# Minibinder mutations against ribosomal protein uS17

The target was the bacterial small ribosomal subunit protein uS17.

Target sequence: MVEVTMKPESNRKQKTGKVISNKMEKTVVVAVKNIERDPNYGKVITRQKKYYAHTDEKKEIGDEVTIVETRPLSKTKRWRVVANA

Starting binder: SEEERRIRAAALQMIDELLAFLRRAGEGKDRIRREDVDAAIDRIFNRIVAENARAGLNPVDSPLFMDFVIELQDLADARDLKGIRALREKYRNQ

Co-folded model of the target and the binder:
């Protein structure tokens, strides 16, 4: 019998986007292209939203990064860059 | 500084254009879809950033500008027109 251990990371939203600014301390601005499909064969809807994401590693403009939703680090910073191997 | 003044002007331009878009859409008697608001924000953002880049200014590097953009996105997601107008007044007084 497996111990009841909640895996909240599987419930966190992830987004993939491109770094458009790296001039802020420990923070990148990420532009995320969101593609949604209307369930009735509707148009593909493309949105590009901007997010602050915390990063411990230096990122360069144009880098493709994955960000994960976290508890709010500040009023506008609720994401962090996932460290990939 | 001159850079800060131009950055603030860019933010005000963005919100003024979005508010004008929202006003015209309401006059058309169609429901304003979230997709249309998001598309308008994207279009205005990209154009303003490109225009300022030609003048040697990078608004995306400025917390003054990007805090505004992210707040605007959140307000638009909530369809909070009152909040959007309040955000404009906040930036106009600086």
């Amino acid at each position: 019998m497996v111990e009841v251990t909640m895996k909240p990371e599987s419930n966190r939203k992830q987004k993939t986007g491109k770094v458009i600014s790296n001039k802020m301390e420990k923070t990148v601005v990420v532009a995320v292209k969101n593609i949604e499909r209307d369930p009735n064969y509707g148009k593909v809807i493309t949105r590009q939203k901007k997010y602050y994401a915390h990063t411990d590693e230096k990122k360069e403009i144009g880098d493709e990064v994955t960000i994960v939703e976290t508890r709010p680090l500040s009023k506008t910073k609720r994401w962090r860059v996932v460290a990939n191997a | 500084s001159e850079e800060e003044r131009r950055i603030r002007a860019a933010a005000l331009q963005m919100i003024d254009e979005l508010l004008a878009f929202l006003r015209r859409a309401g006059e058309g008697k169609d429901r304003i879809r979230r997709e249309d608001v998001d598309a308008a924000i994207d279009r205005i953002f990209n154009r303003i950033v490109a225009e300022n880049a030609r003048a040697g200014l990078n608004p995306v590097d400025s917390p003054l500008f990007m805090d505004f953009v992210i707040e605007l996105q959140d307000l638009a997601d909530a369809r909070d027109l009152k909040g959007i107008r309040a955000l404009r007044e906040k930036y106009r007084n600086q």

All structures and binding outcomes here were predicted from models of the complex, and none was measured.

## Glu35Asp + Asp38Asn + Ile70Tyr

In binder helix 2, Glu35 lay against target Ile45 and Asp38 formed a salt bridge with target Arg47. Ile70, in helix 3, touched target Tyr51, Tyr52 and Thr76. Set against the reference (the best design so far, here the starting binder), this variant was predicted to be a much weaker binder. It could not be placed reliably on the target. Crowding by the tyrosine may have contributed, but no mutation was isolated.

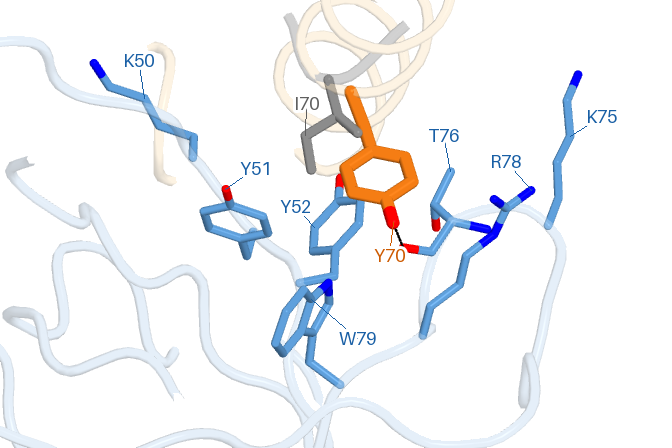
Ile70Tyr near target Tyr51, Tyr52 and Thr76, with the old side chain gray, the new one orange and target residues blue. In every panel, a dashed line is a polar contact in that particular model; the text counts only contacts that most of the models share.

## Phe45Trp + Val60Ala + Glu71Ile

Binder Phe45, in helix 2, rested on target Ile20 and Lys50. The loop residue Val60 touched target Ile20 and Ser21, hydrogen bonding to the latter through its backbone, while Glu71 in helix 3 had no consistent partner. With these mutations introduced, predicted binding was greatly weakened. No dependable complex emerged. Enlarging one side chain and shrinking another may have spoiled the fit around target Ile20.

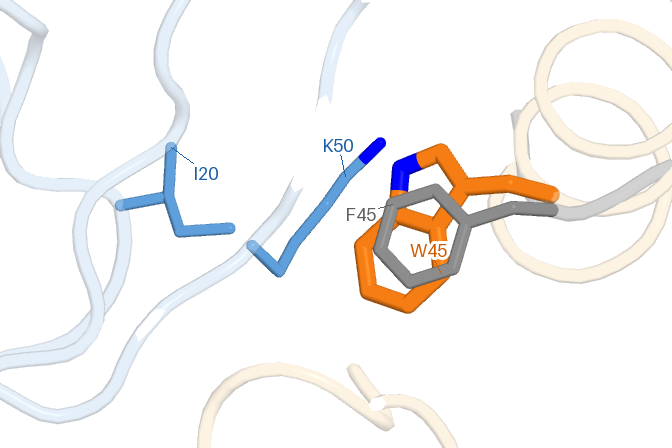
Phe45Trp, overlaid on the reference pose, with target Ile20 and Lys50.

## Phe45Gly

This mutation removed the binder ring that lay against target Ile20 and Lys50. Applied to the reference, it strongly disfavored binding in the model, and the binder's position became uncertain. Glycine offers no side chain to cover that patch and tends to destabilize helices, so both packing and fold could have suffered.

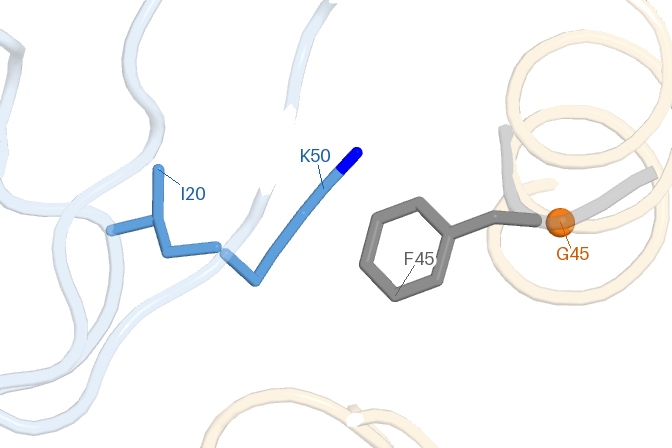
Phe45Gly, overlaid on the reference pose, with target Ile20 and Lys50.

## Glu71Asp

Binder Glu71 had no lasting contact with the target, and this mutation shortened it while keeping its charge. Predicted binding was judged equivalent, so the reference stayed. Asp71 found no partner either, which probably explains the tolerance. Neighboring Ile70 traded target Thr76 for Lys50.

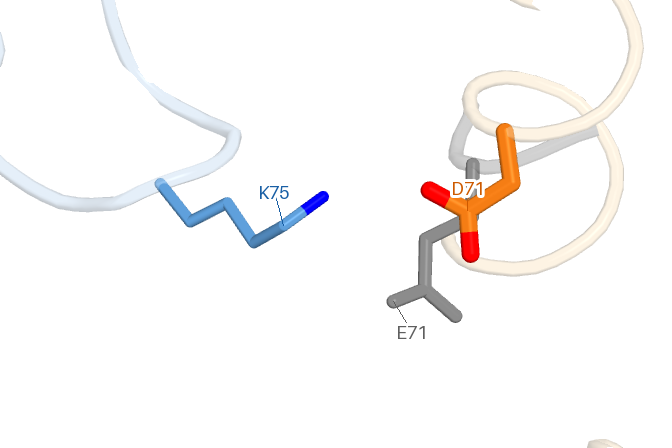
Glu71Asp beside target Lys75.

## Asp42Tyr

Binder Asp42, in helix 2, touched target Gln48, hydrogen bonded to its backbone and formed a salt bridge with target Lys50. With tyrosine there, the binder likely ranked far below the reference. The model gave no trustworthy binding arrangement. A small carboxylate can accept a hydrogen bond from a strand while pairing with a lysine, and a bulky neutral ring presumably could not fill that role.

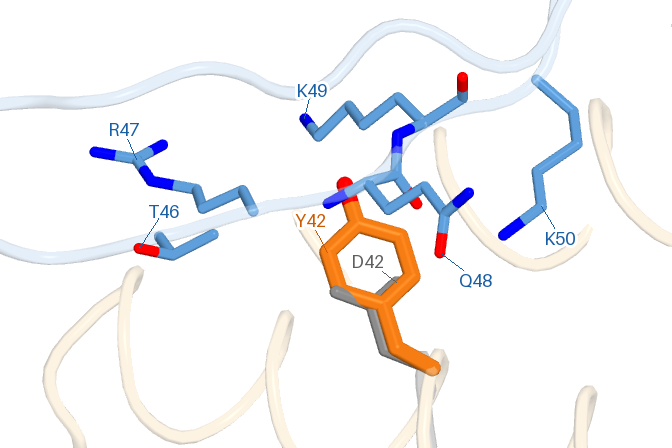
Asp42Tyr, overlaid on the reference pose, along target Thr46 to Lys50.

## Asp42Glu + Asp61Thr + Ser62Ala

Binder Asp42 engaged target Gln48 and Lys50. In the binder loop, Asp61 hydrogen bonded to target Ser21 and touched Lys23, while Ser62 only grazed target Met24. This variant was predicted to bind much more weakly, and its docking was unresolved. Glutamate kept the charge, so reach may matter at position 42, although the loop mutations could equally have been responsible.

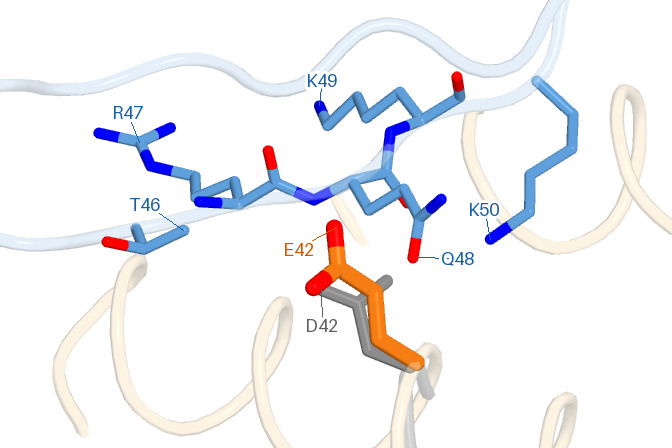
Asp42Glu, overlaid on the reference pose, near target Arg47, Gln48 and Lys50.

## Met66Tyr + Asp67Tyr + Gln73Glu

All three sat in binder helix 3. Met66 nestled among target Met24, Val29, Lys50 and Tyr52, and Asp67 hydrogen bonded to Tyr52. Gln73 touched target Lys49 and Lys50 and bonded to the Lys50 backbone. When the mutations were introduced, modeled binding fell sharply, with no reliable placement. Two new rings may have crowded target Tyr52, though their effects were not separated.

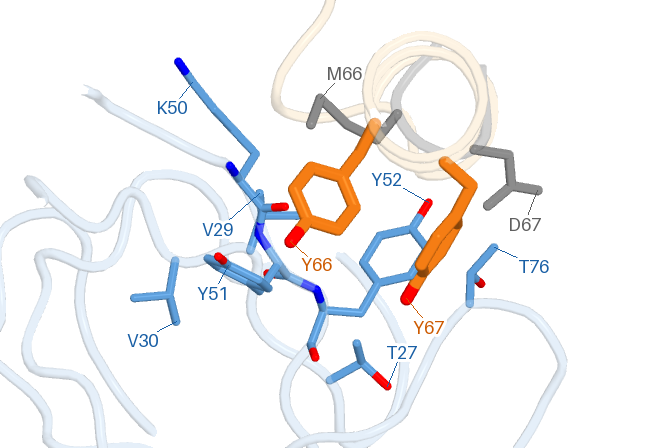
Met66Tyr and Asp67Tyr, overlaid on the reference pose, near target Val29, Lys50 and Tyr52.

## Asp38Leu

Binder Asp38 lay against target Arg47 and formed a salt bridge with it. Replacing it with leucine favored binding in the prediction, and this variant became the reference. Leu38 kept the contact without the charge pairing. Arginine has a hydrocarbon stem, and covering it may have been worth more than a salt bridge that competes with water.

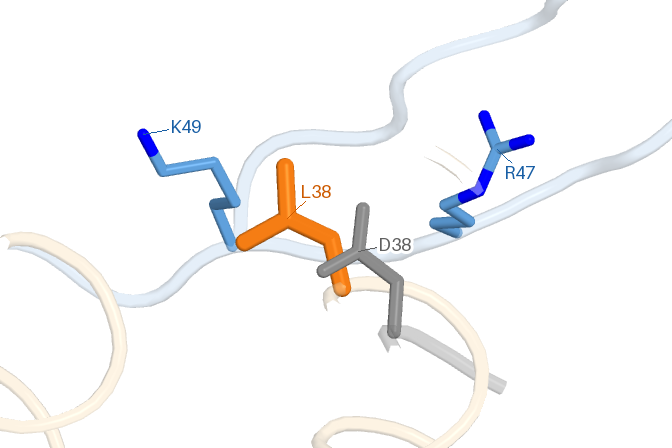
Asp38Leu with target Arg47 and Lys49.

## Glu35Leu

In the new reference, binder Glu35 sat against target Glu36, bringing like charges together. The leucine variant's predicted binding was judged about the same, and it was not kept. Leu35 touched target Glu36 and Ile45. Removing the repulsion and adding a nonpolar contact looked helpful, so the contacts did not explain the flat result.

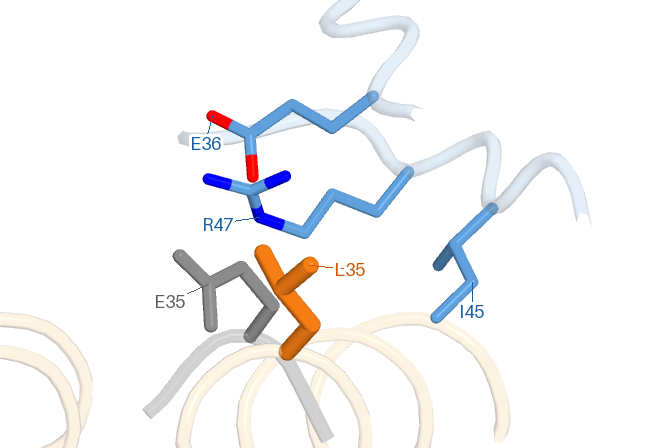
Glu35Leu with target Glu36, Ile45 and Arg47.

## Asp42Asn + Phe45Arg + Pro63Gln

Binder Asp42 contacted target Arg47, Gln48 and Lys50, Phe45 leaned on Lys50, and Pro63 in helix 3 touched target Met24. With these mutations, the binder likely ranked far below the reference. Its contacts could not be assigned with confidence. Removing an acid and adding an arginine beside target Lys50 plausibly created repulsion, and losing the rigid proline may have added to the cost.

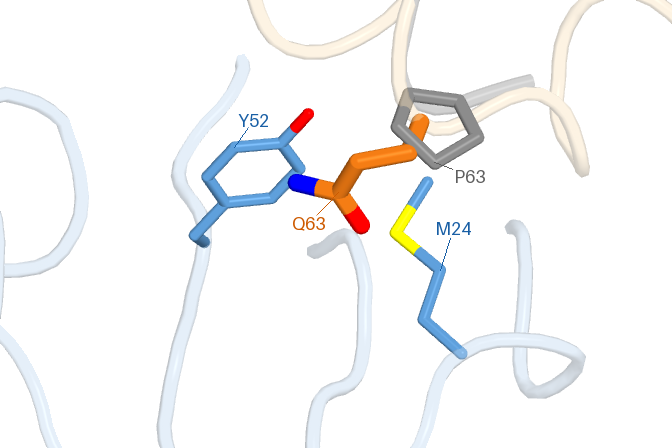
Pro63Gln, overlaid on the reference pose, with target Met24 and Tyr52.

## Ala11Leu + Glu35Leu + Gln73Glu

Binder Ala11, in helix 1, had no regular target contact. Glu35 still faced target Glu36, and Gln73 lay along target Lys49 and Lys50. This variant was predicted to be a stronger binder, and all three mutations were carried forward.

Leu11 stayed clear of the target, while Leu35 touched target Glu36, Asp38 and Ile45. Glu73 kept the hydrogen bond to the Lys50 backbone and added a salt bridge to that lysine. Elsewhere, binder Arg34 paired with target Glu36, Arg33 reached target Tyr41 and the Pro63 backbone bonded to target Tyr52, while Met66 left target Met24 and Ile70 left Thr76. Glu35Leu alone had been neutral, so the gain probably needed at least one other mutation. Glu73 suited its basic surroundings but was never tested alone.

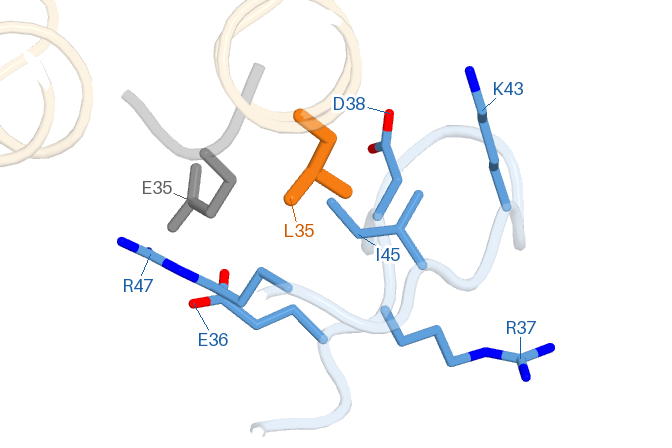
Glu35Leu among target Glu36, Asp38, Lys43 and Ile45.

## Arg88Leu

Binder Arg88, in helix 4, made no persistent contact with the target. When leucine was introduced, predicted binding improved, giving a new reference. Leu88 was also away from the interface. Binder Leu38 gained contact with target Glu36, and the bond from Pro63 to target Tyr52 disappeared. These shifts did not clearly explain the gain, which might have come from helix stability or less positive charge toward a basic target.

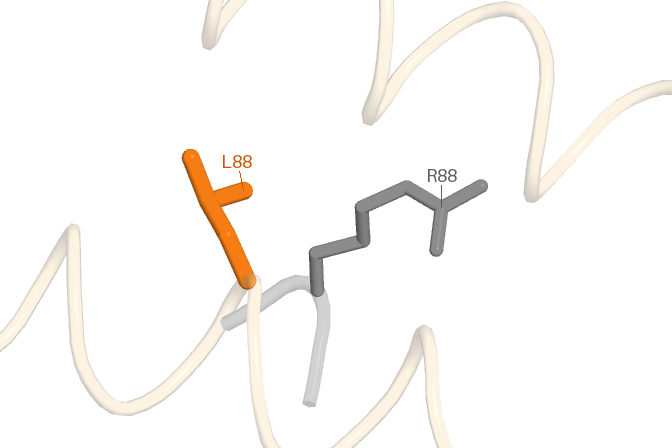
Arg88Leu, with no target residue close enough to be drawn.

## Arg33Glu + Leu38Phe + Asp67Trp

The binder loop residue Arg33 now formed a salt bridge with target Asp38. Binder Leu38 touched target Glu36 and Arg47, and Asp67 hydrogen bonded to target Tyr52. Together, the mutations strongly disfavored modeled binding. Glu33 lost the salt bridge and touched target Asn40, while Phe38 retained only Arg47. Trp67 spread across target Tyr52, Lys75 and Thr76 without the hydrogen bonds. The added surface apparently did not repay the lost interactions, though no single culprit could be identified.

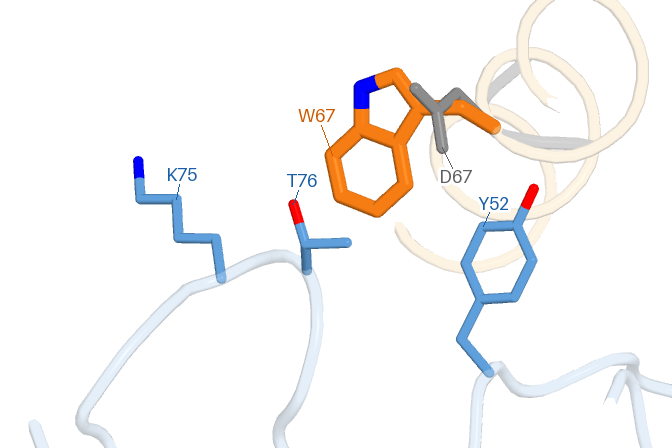
Asp67Trp with target Tyr52, Lys75 and Thr76.

## Asp61His

Binder Asp61 hydrogen bonded to target Ser21 and touched Lys23. The histidine variant was judged equivalent in predicted binding, and the reference was retained. His61 preserved both interactions and pressed against Ser21, which binder Val60 no longer leaned on. This suggested that hydrogen bonding mattered more here than negative charge.

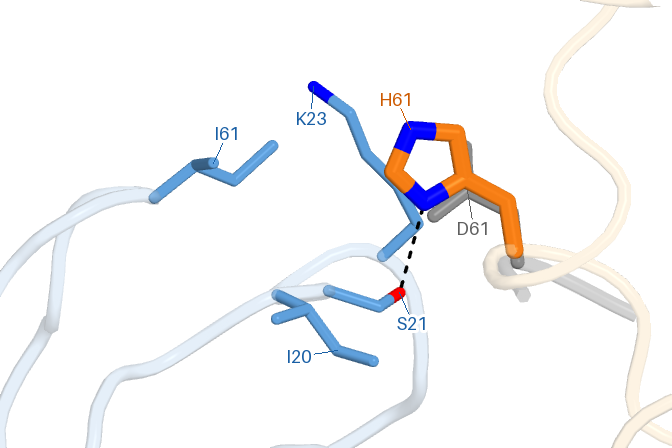
Asp61His near target Ile20, Ser21 and Lys23.

## Leu38Tyr

Binder Leu38 lay against target Glu36 and Arg47. With tyrosine, the binder likely ranked below the reference. Tyr38 touched the same residues, and binder Asp42 even regained its salt bridge with target Lys50, so the contacts alone did not account for the decline. The larger, more polar ring may have fitted less comfortably.

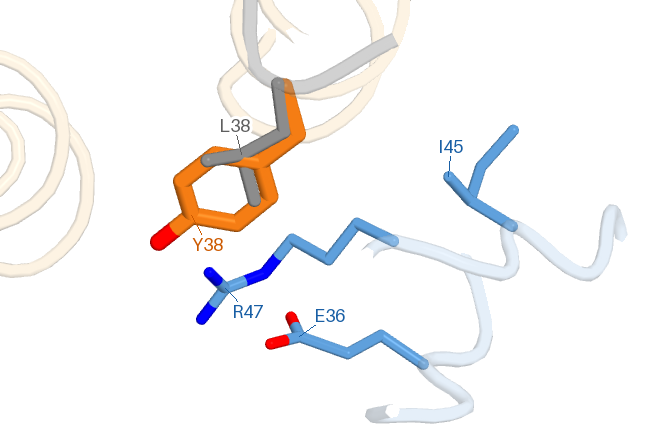
Leu38Tyr with target Glu36, Ile45 and Arg47.

## Leu38Ile + Pro63Ser + Asp77Phe

Binder Leu38 touched target Glu36 and Arg47, and Pro63 touched target Met24. Asp77, in helix 3, formed salt bridges with target Arg47 and Lys49, though it sat near the like-charged Glu36. This variant was predicted to be a weaker binder. Ile38 lost Glu36, Ser63 only brushed target Met24 and Tyr52, and Phe77 met Arg47 and Lys49 without charge pairing. Binder Asp36 also lost its salt bridge to target Lys43. Any of these losses could have contributed.

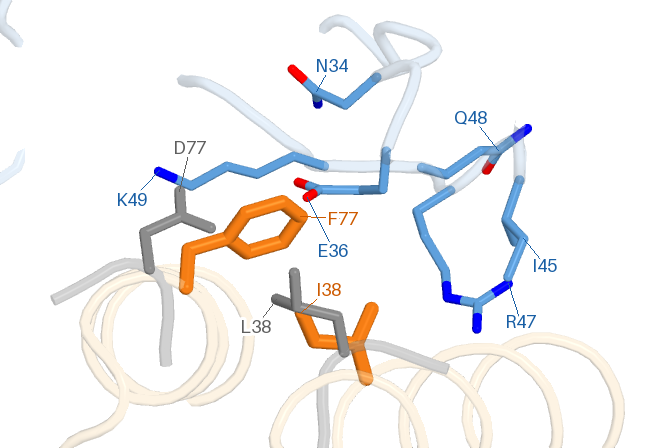
Asp77Phe and Leu38Ile near target Glu36, Arg47 and Lys49.

## Arg34Lys + Val60Phe + Asp61Trp

Binder Arg34, in helix 2, paired with target Glu36 while lying near the positive Arg47. Val60 touched target Ile20, and both Val60 and Asp61 hydrogen bonded to target Ser21. With the three mutations in place, predicted binding was greatly weakened. Lys34 held no stable contact. Phe60 kept the backbone bond and touched target Ile20 and Lys50, but Trp61 retained only Lys23. The salt bridge from binder Asp36 to target Lys43 also vanished. Lost polar interactions were a plausible shared cause.

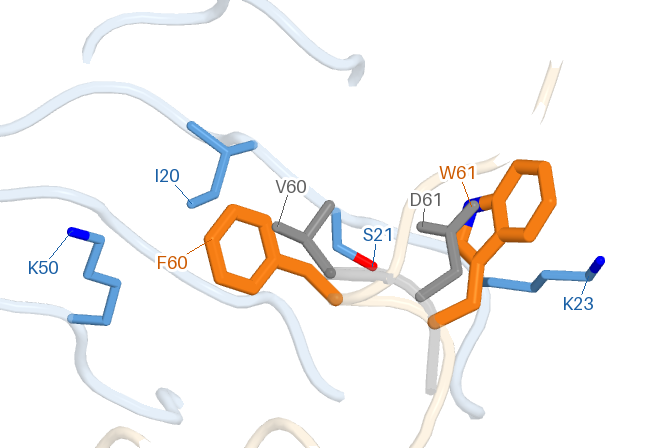
Val60Phe and Asp61Trp with target Ile20, Ser21, Lys23 and Lys50.

## Val60Ile

Binder Val60 rested on target Ile20 and Ser21, with a backbone hydrogen bond to Ser21. Isoleucine was binding-neutral in the model and was not adopted. Ile60 touched target Ile20 and Val29 but lost Ser21. Binder Asp42 paired with target Lys50, and Glu71 met target Thr76. The gains may have offset the lost hydrogen bond.

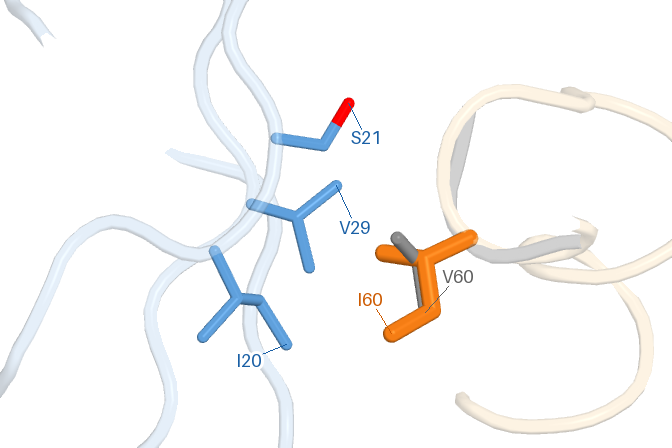
Val60Ile with target Ile20, Ser21 and Val29.

## The final design

The best design carried Ala11Leu + Glu35Leu + Asp38Leu + Gln73Glu + Arg88Leu. It was predicted to bind far better than the starting binder, with a confidently modeled interface.

Final sequence: SEEERRIRAALLQMIDELLAFLRRAGEGKDRIRRLDVLAAIDRIFNRIVAENARAGLNPVDSPLFMDFVIELEDLADARDLKGIRALLEKYRNQ

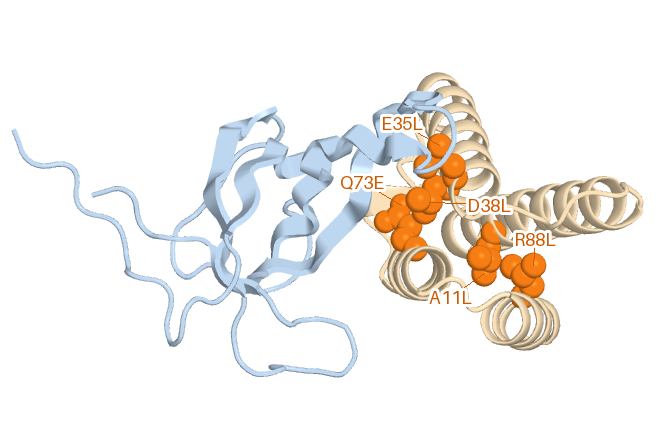
The final complex, with the target pale blue, the binder pale orange and the mutated side chains as orange spheres.

## What the predictions favored

The target's basic strand from Arg47 to Tyr52 formed the core of the site. The predictions favored binder acids along it, with Asp42 and Glu73 bonding to its backbone, Asp67 bonding to Tyr52, and Glu73, Asp74 and Asp77 supplying salt bridges. Nonpolar Phe45, Met66 and Ile70 gathered around target Lys50. Single mutations gave the firmest support for keeping Asp42 and Phe45, and for leucine over aspartate or tyrosine at binder position 38.

At one edge, binder Leu35 covered target Ile45 and its neighbors, while Arg33, Arg34 and Asp36 paired with target Asp38, Glu36 and Lys43, respectively. At the other, target Ile20 and Ser21 accepted valine or isoleucine at binder position 60 and a hydrogen-bonding aspartate or histidine at 61.

The predictions argued against stripping the side chain from position 45 or putting tyrosine at 38 or 42. New aromatics at 66, 67, 70 and 77, and arginine beside target Lys50, also fared poorly, though only in combinations. Leucine at 88 was favored despite making no target contact.